This site on a NUDIX hydrolase from an Oscillospiraceae bacterium posed a mixed chemical problem. An exposed strand offered backbone hydrogen bonds, while the helices beside it placed greasy side chains next to charged ones, so a binder had to cover the former and accommodate the latter.

Target sequence: MPFYEQKTAGKKVFSGKVFDVHVDEVVQSDGRNTVREVVEHCGGVCIAAVDDEENIYFVKQYRYAAGKELLELPAGKLGKGEQPEAAALRELKEETGVVSSNIYFLGKFLPTPGYSSEIIYLYYAKIASVGEQSLDEGELLACEKMNINDAVRMAVNGKIEDGKTIALLLMVDGLRKMRQKDEK

Starting 63-residue minibinder: GEVYYYLVKYIDKLGFEAILVIYLAENEGDLEDTIKELKDKGIKDYTIQAYDKDYKLLREERR

Predicted starting complex, target first:
């Protein structure tokens, strides 16, 4: 028997620049009623861009909600009506200057499904060239690159705290291992 | 709008959605050559998206 919850009533109780908040009444699959507090977010993308020398591009930026600077793979919000693959190319170029010739969709990442609708689409990208950063107004971030094996080791050793970055690094590492096995 | 690049999307042999990027301004690949290569590899299902310079989807075609 599948679990589901069906909205029976709801209200938007906050409308912000980044997200909205809804308080919904739902009926659960066993017929009981409850209330769900939901953060509605348009979602985003996160990109692992790796060059032919096995370097991967990171950004550093201050995350106000976490109260500190974090090391992250390039990422950003979907624009209204924007396709995830287009957002991936745009954000990668804007934040790092990287232009890609091939990208691969690796899956969806749900940062906080207990109360947020946010979906982050995860991409692996091959680098064609590197140009200039073109940051959005008000964006302050620095671009760094490092060897991908070192980056994966950082994730495994708990030195990276950003969830989407950890997930994507490990997924890319897994993908590389799968391709090595298939070549044999 | 004026097409600046194409995306060609298909499912690769490992089951991942692969996306090839073809930039018209740099002549880094011909859309027709790319489609021919996919067909030669036995890839029957693909989607072609056309974008302008501002990453806006102009049109989409399947197969």

Nothing was measured experimentally; all structures and binding outcomes were computed.

Initially, the binder's second strand paired with target S101, I103 and F105. Its first and third strands faced the helix bearing target E85, A86 and L89, while binder D12, L14 and F16 reached the helix bearing target L175, M178 and R179. Each mutant was built from and compared with the reference, the best design so far.

## Mutant 1

L7→I/K9→A/L14→E made binding far less likely, by the model. I7 still touched target E85 and L89, but A9 gave up the salt bridge to E85, and loop residue E14 exchanged packing against target R179 for a salt bridge. That new ion pair did not rescue the combination, and no substitution could be blamed individually.

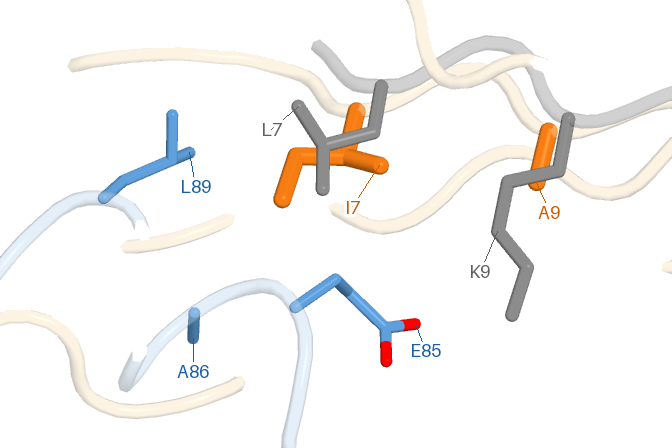
L7→I and K9→A beside target E85, A86 and L89, with old side chains gray, new ones orange and target residues blue. Dashes in these pictures mark polar contacts in a single prediction; the description keeps to bonds found in a majority of the models.

## Mutant 2

With E17→K/E28→R/Y51→D, predicted binding became far less likely. The binder could no longer be placed reliably. Previously, E17 had paired with the backbone of target F105, E28 had lacked a steady partner, and Y51 had covered target A86. Putting a carboxylate near target E85 was one possible liability.

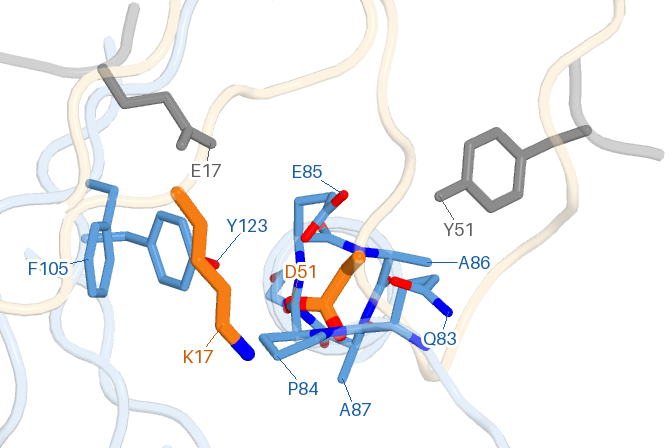
Y51→D and E17→K superimposed on the earlier pose, near target E85, A86 and F105.

## Mutant 3

L20→Q left the modelled likelihood of binding about the same. Both leucine and glutamine only grazed target S101 and N102 from the second strand, suggesting that polarity mattered little there. The starting design remained the reference.

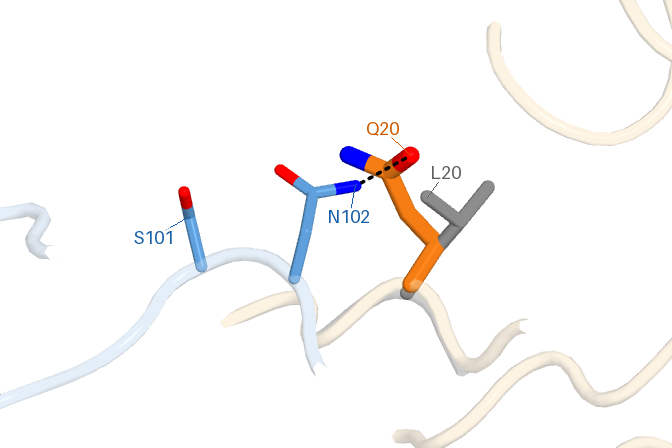
L20→Q beside target S101 and N102.

## Mutant 4

The model judged E17→H more likely to bind. Histidine preserved the backbone hydrogen bond to target F105 and added packing against that residue, as a flat ring can against phenylalanine. Binder L14, F16 and L20 also gained contacts with target D182, Y104 and N102, respectively, although F16 left target L106. The benefit may therefore have extended along the strand. This mutant became the reference.

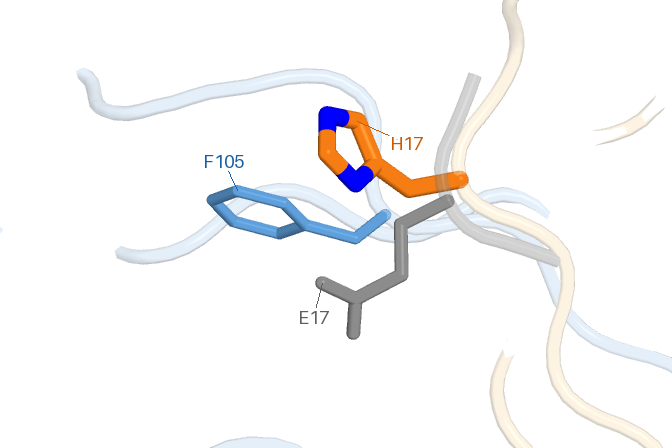
E17→H beside target F105.

## Mutant 5

L14→I/I19→Y/Y55→L was far less likely to bind in the prediction. No dependable arrangement emerged. In the reference, loop residues L14 and Y55 had rested on separate target helices, and I19 had paired with target I103. Reshaping all three sites together obscured the cause.

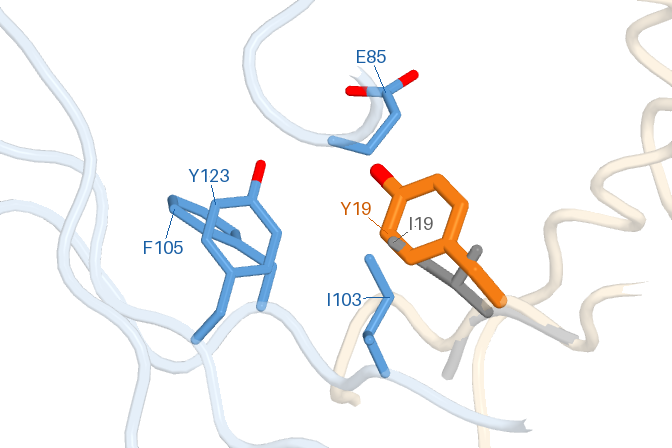
I19→Y among target E85, I103, F105 and Y123.

## Mutant 6

For L7→N/L14→D/V21→N, the computed prospect of binding was essentially unchanged. N7 retreated from packing against target E85. D14 formed a salt bridge with target R179 but approached the similarly charged target D182. N21 kept valine's packing and backbone pairing while adding hydrogen bonds to target S100 and N102, although binder Y23 lost its bond to S100. Gains and losses may have cancelled, and the reference stayed.

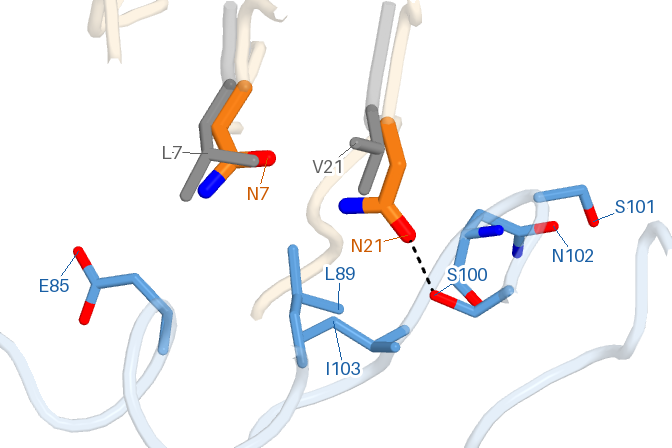
V21→N and L7→N near target E85, L89, S100, S101 and N102.

## Mutant 7

L14→K sharply lowered the predicted likelihood of binding. Leucine had lain against target R179 and D182, whereas lysine hardly reached either, and binder D12 lost its salt bridge to R179. A positive charge beside that arginine plausibly unsettled the loop, despite the nearby aspartate.

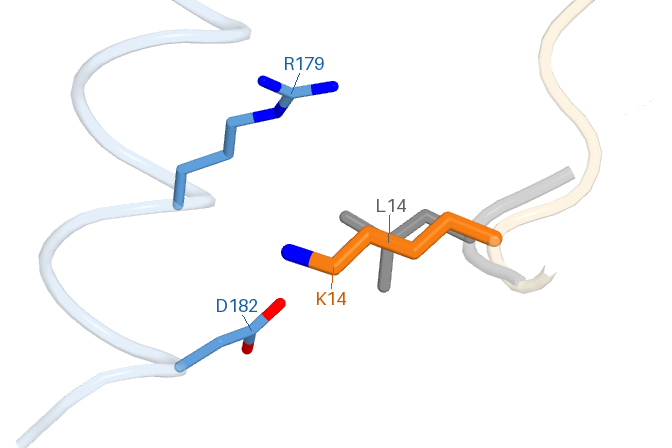
L14→K beside target R179 and D182.

## Mutant 8

Y5→I/L7→M/E28→M raised the predicted likelihood of binding. On the first strand, L7 had packed only against target E85, while M7 also reached target A86 and L89. I5 lost tyrosine's glancing contacts, and loop residue M28 merely brushed target V99, S101 and A128. Binder I19 and Y23 gained packing against target E85 and S100, respectively.

Methionine's flexible, nonpolar chain offered an attractive explanation, since it could follow the helix surface, but its contribution was not isolated. All three substitutions joined H17 in the new reference.

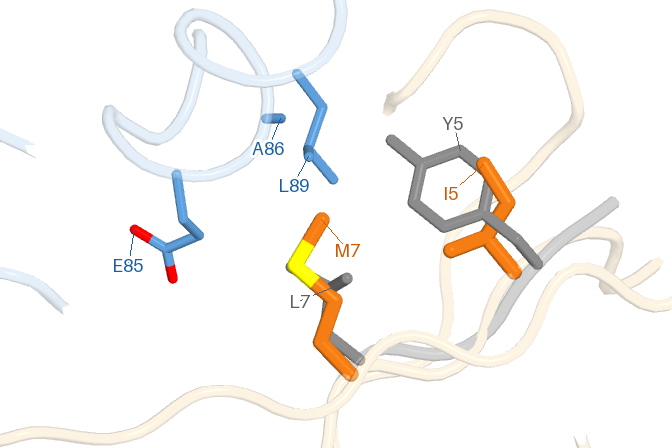
L7→M and Y5→I facing target E85, A86 and L89.

## Mutant 9

After Q49→E, the design was far less likely to bind, by the model. This third-strand glutamine had hydrogen-bonded to target E85. Glutamate, similar in shape but lacking the amide donor, set two negative charges together. Repulsion probably explained why binder M7 and Y51 also lost contacts on that helix.

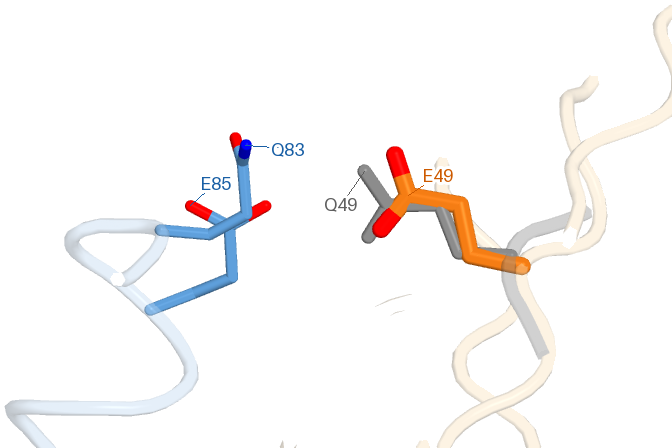
Q49→E near target Q83 and E85.

## Mutant 10

I19→Y alone was predicted to be about as likely to bind as the reference. Tyrosine maintained packing against target E85 and I103, along with the backbone bond to I103. Among other shifts, binder K9 lost its salt bridge, suggesting that this ion pair was dispensable here. The larger ring brought no clear advantage, and I19 was retained.

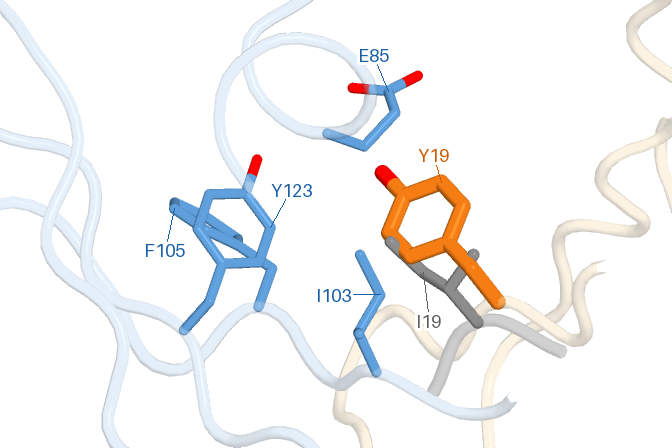
I19→Y beside target E85, I103, F105 and Y123.

## Mutant 11

Y23→H made little difference to the modelled chance of binding. The smaller ring lost packing against target S100 but still bonded to its backbone and touched target V99. Either polar ring apparently served this end of the second strand, and Y23 stayed.

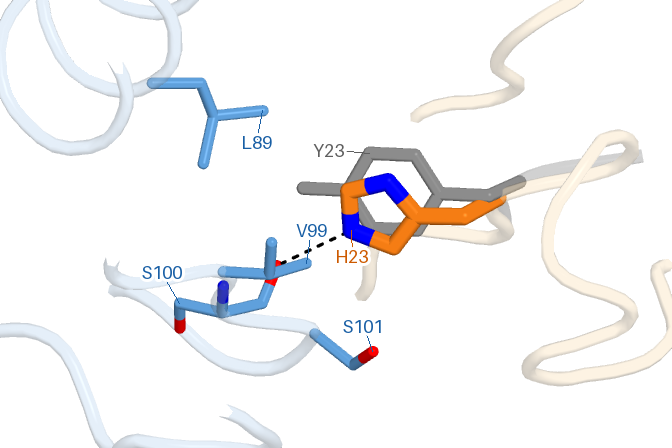
Y23→H near target V99, S100 and S101.

## Mutant 12

H17→V left the design far less likely to bind in the model. Valine retained both backbone pairing and packing with target F105, so those contacts did not explain the drop. However, the contacts that binder L14, F16 and L20 had gained with histidine disappeared, hinting that position 17 influenced how its neighbours sat.

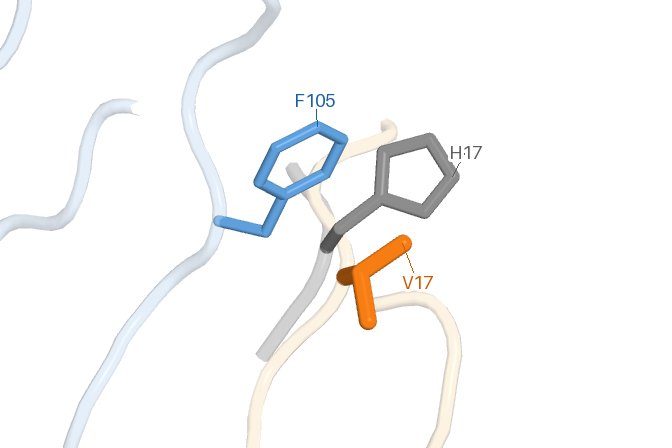
H17→V against target F105.

## Mutant 13

With F16→Q, the computed likelihood of binding fell steeply. Phenylalanine had spanned target Y104, L175 and M178, between strand and helix. Glutamine lost M178, and binder L20 and Y55 shed contacts farther away. A polar amide was presumably a poor replacement for a broad ring on this hydrophobic patch.

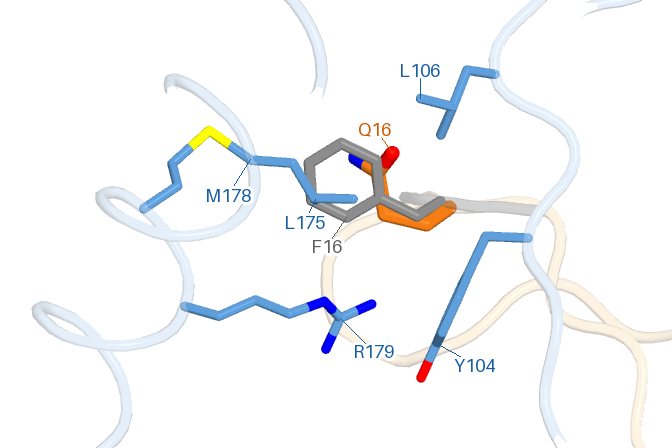
F16→Q among target Y104, L106, L175 and M178.

## Mutant 14

The model rated V21→A far less likely to bind. It found no trustworthy binding geometry. Valine had packed against target L89 and S101 while pairing with the S101 backbone. Because asparagine had preserved those contacts in mutant 6, alanine's problem was plausibly insufficient bulk.

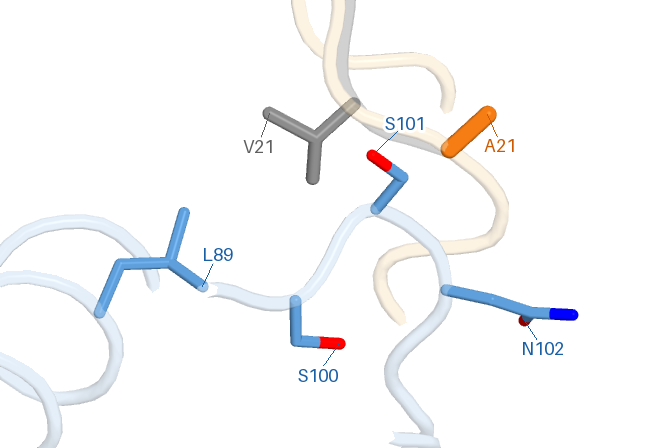
V21→A superimposed on the earlier pose, near target L89 and S101.

## Mutant 15

Y51→K greatly reduced the predicted chance of binding. The third-strand tyrosine had covered target Q83 and A86; with lysine, the binder's placement became uncertain. Any attraction to nearby target E85 apparently could not replace the ring's flat surface.

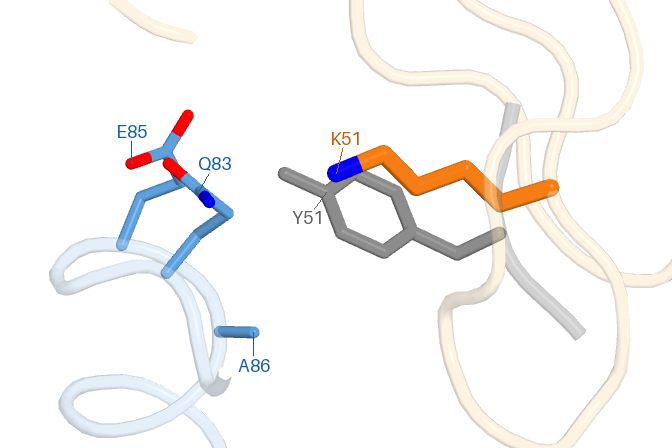
Y51→K near target Q83, E85 and A86.

## Mutant 16

M7→K was also far less likely to bind, according to the model. No convincing complex formed. Methionine had spanned target E85, A86 and L89, and lysine may have brought a charge into space too sheltered for it. Neutral asparagine had been tolerated here, albeit alongside other substitutions.

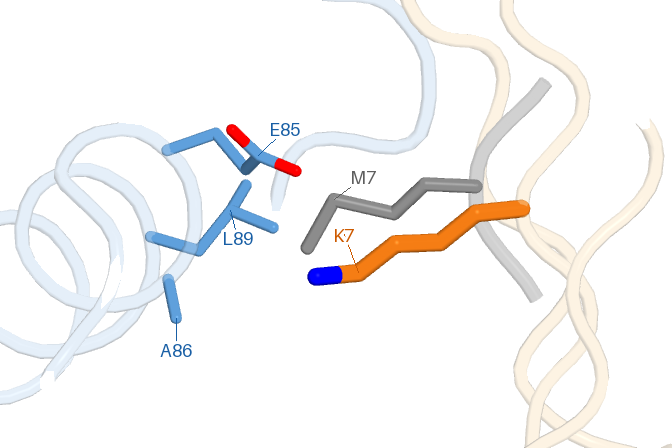
M7→K facing target E85, A86 and L89.

## Mutant 17

H17→D/I19→R/L20→K made predicted binding less likely. D17 and R19 kept their backbone bonds and packing with target F105 and I103, and K20 replaced packing against target N102 with a hydrogen bond. However, R19 lost isoleucine's contact with target E85 without forming a salt bridge, and binder M7 left target A86. Thinner packing may have contributed.

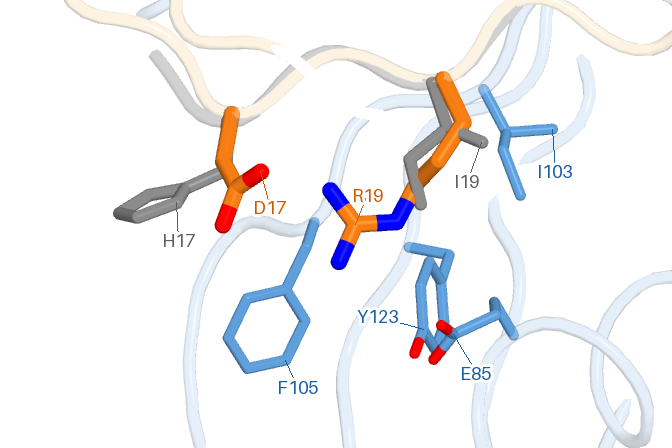
I19→R and H17→D near target E85, I103 and F105.

## Mutant 18

For L14→P/H17→F/Q49→I, binding was far less likely in the model. The binder's position was unresolved. Proline could have distorted the loop beside target R179, isoleucine could not reproduce glutamine's hydrogen bond to target E85, and phenylalanine altered the ring against target F105. Their effects could not be separated.

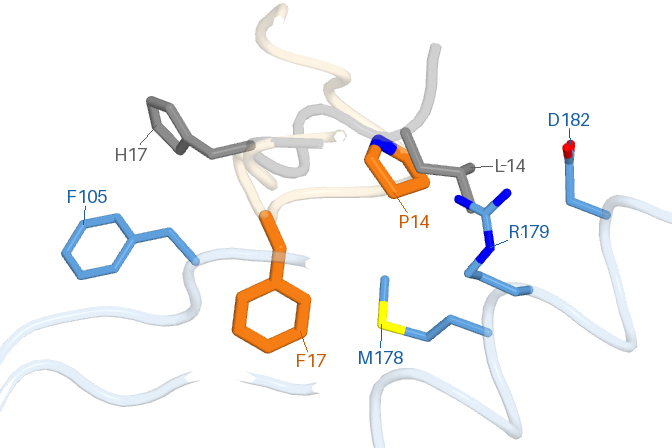
H17→F and L14→P superimposed on the earlier pose, near target F105, M178, R179 and D182.

## The final design

The best design was mutant 8, carrying Y5→I/L7→M/E17→H/E28→M relative to the start. By the model, it was far more likely to bind than the starting design.

Final sequence: GEVYIYMVKYIDKLGFHAILVIYLAENMGDLEDTIKELKDKGIKDYTIQAYDKDYKLLREERR

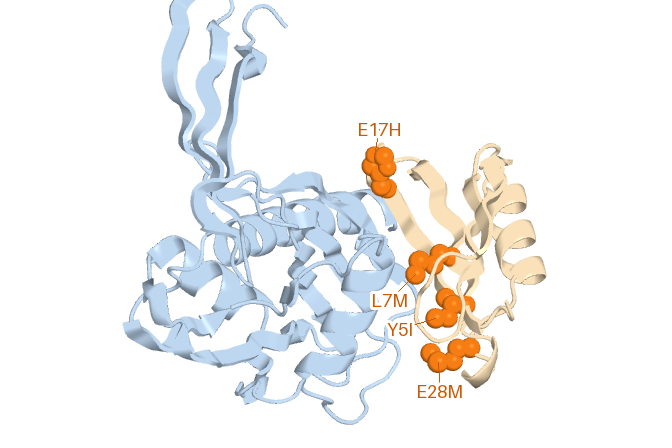
The final complex, with the target pale blue, the binder pale orange and side chains differing from the start as orange spheres.

The predictions favored a binder strand paired with target S101, I103 and F105 and supported by side-chain packing. On the binder, that meant phenylalanine at 16 for the hydrophobic patch, histidine at 17, a bulky uncharged residue at 19, more bulk than alanine at 21, and a hydrogen-bonding ring at 23. Against the helix bearing target E85, they favored binder Y51, a hydrogen-bond donor at 49 and probably a flexible nonpolar residue at 7. Beside target R179, the best design retained binder D12 and L14.

The predictions argued against lysine at binder positions 7, 14 and 51, glutamate at 49, glutamine at 16, valine at 17 and alanine at 21. Despite this site's charged residues, exchanging an established packing contact for a charge never produced a design more likely to bind in the model.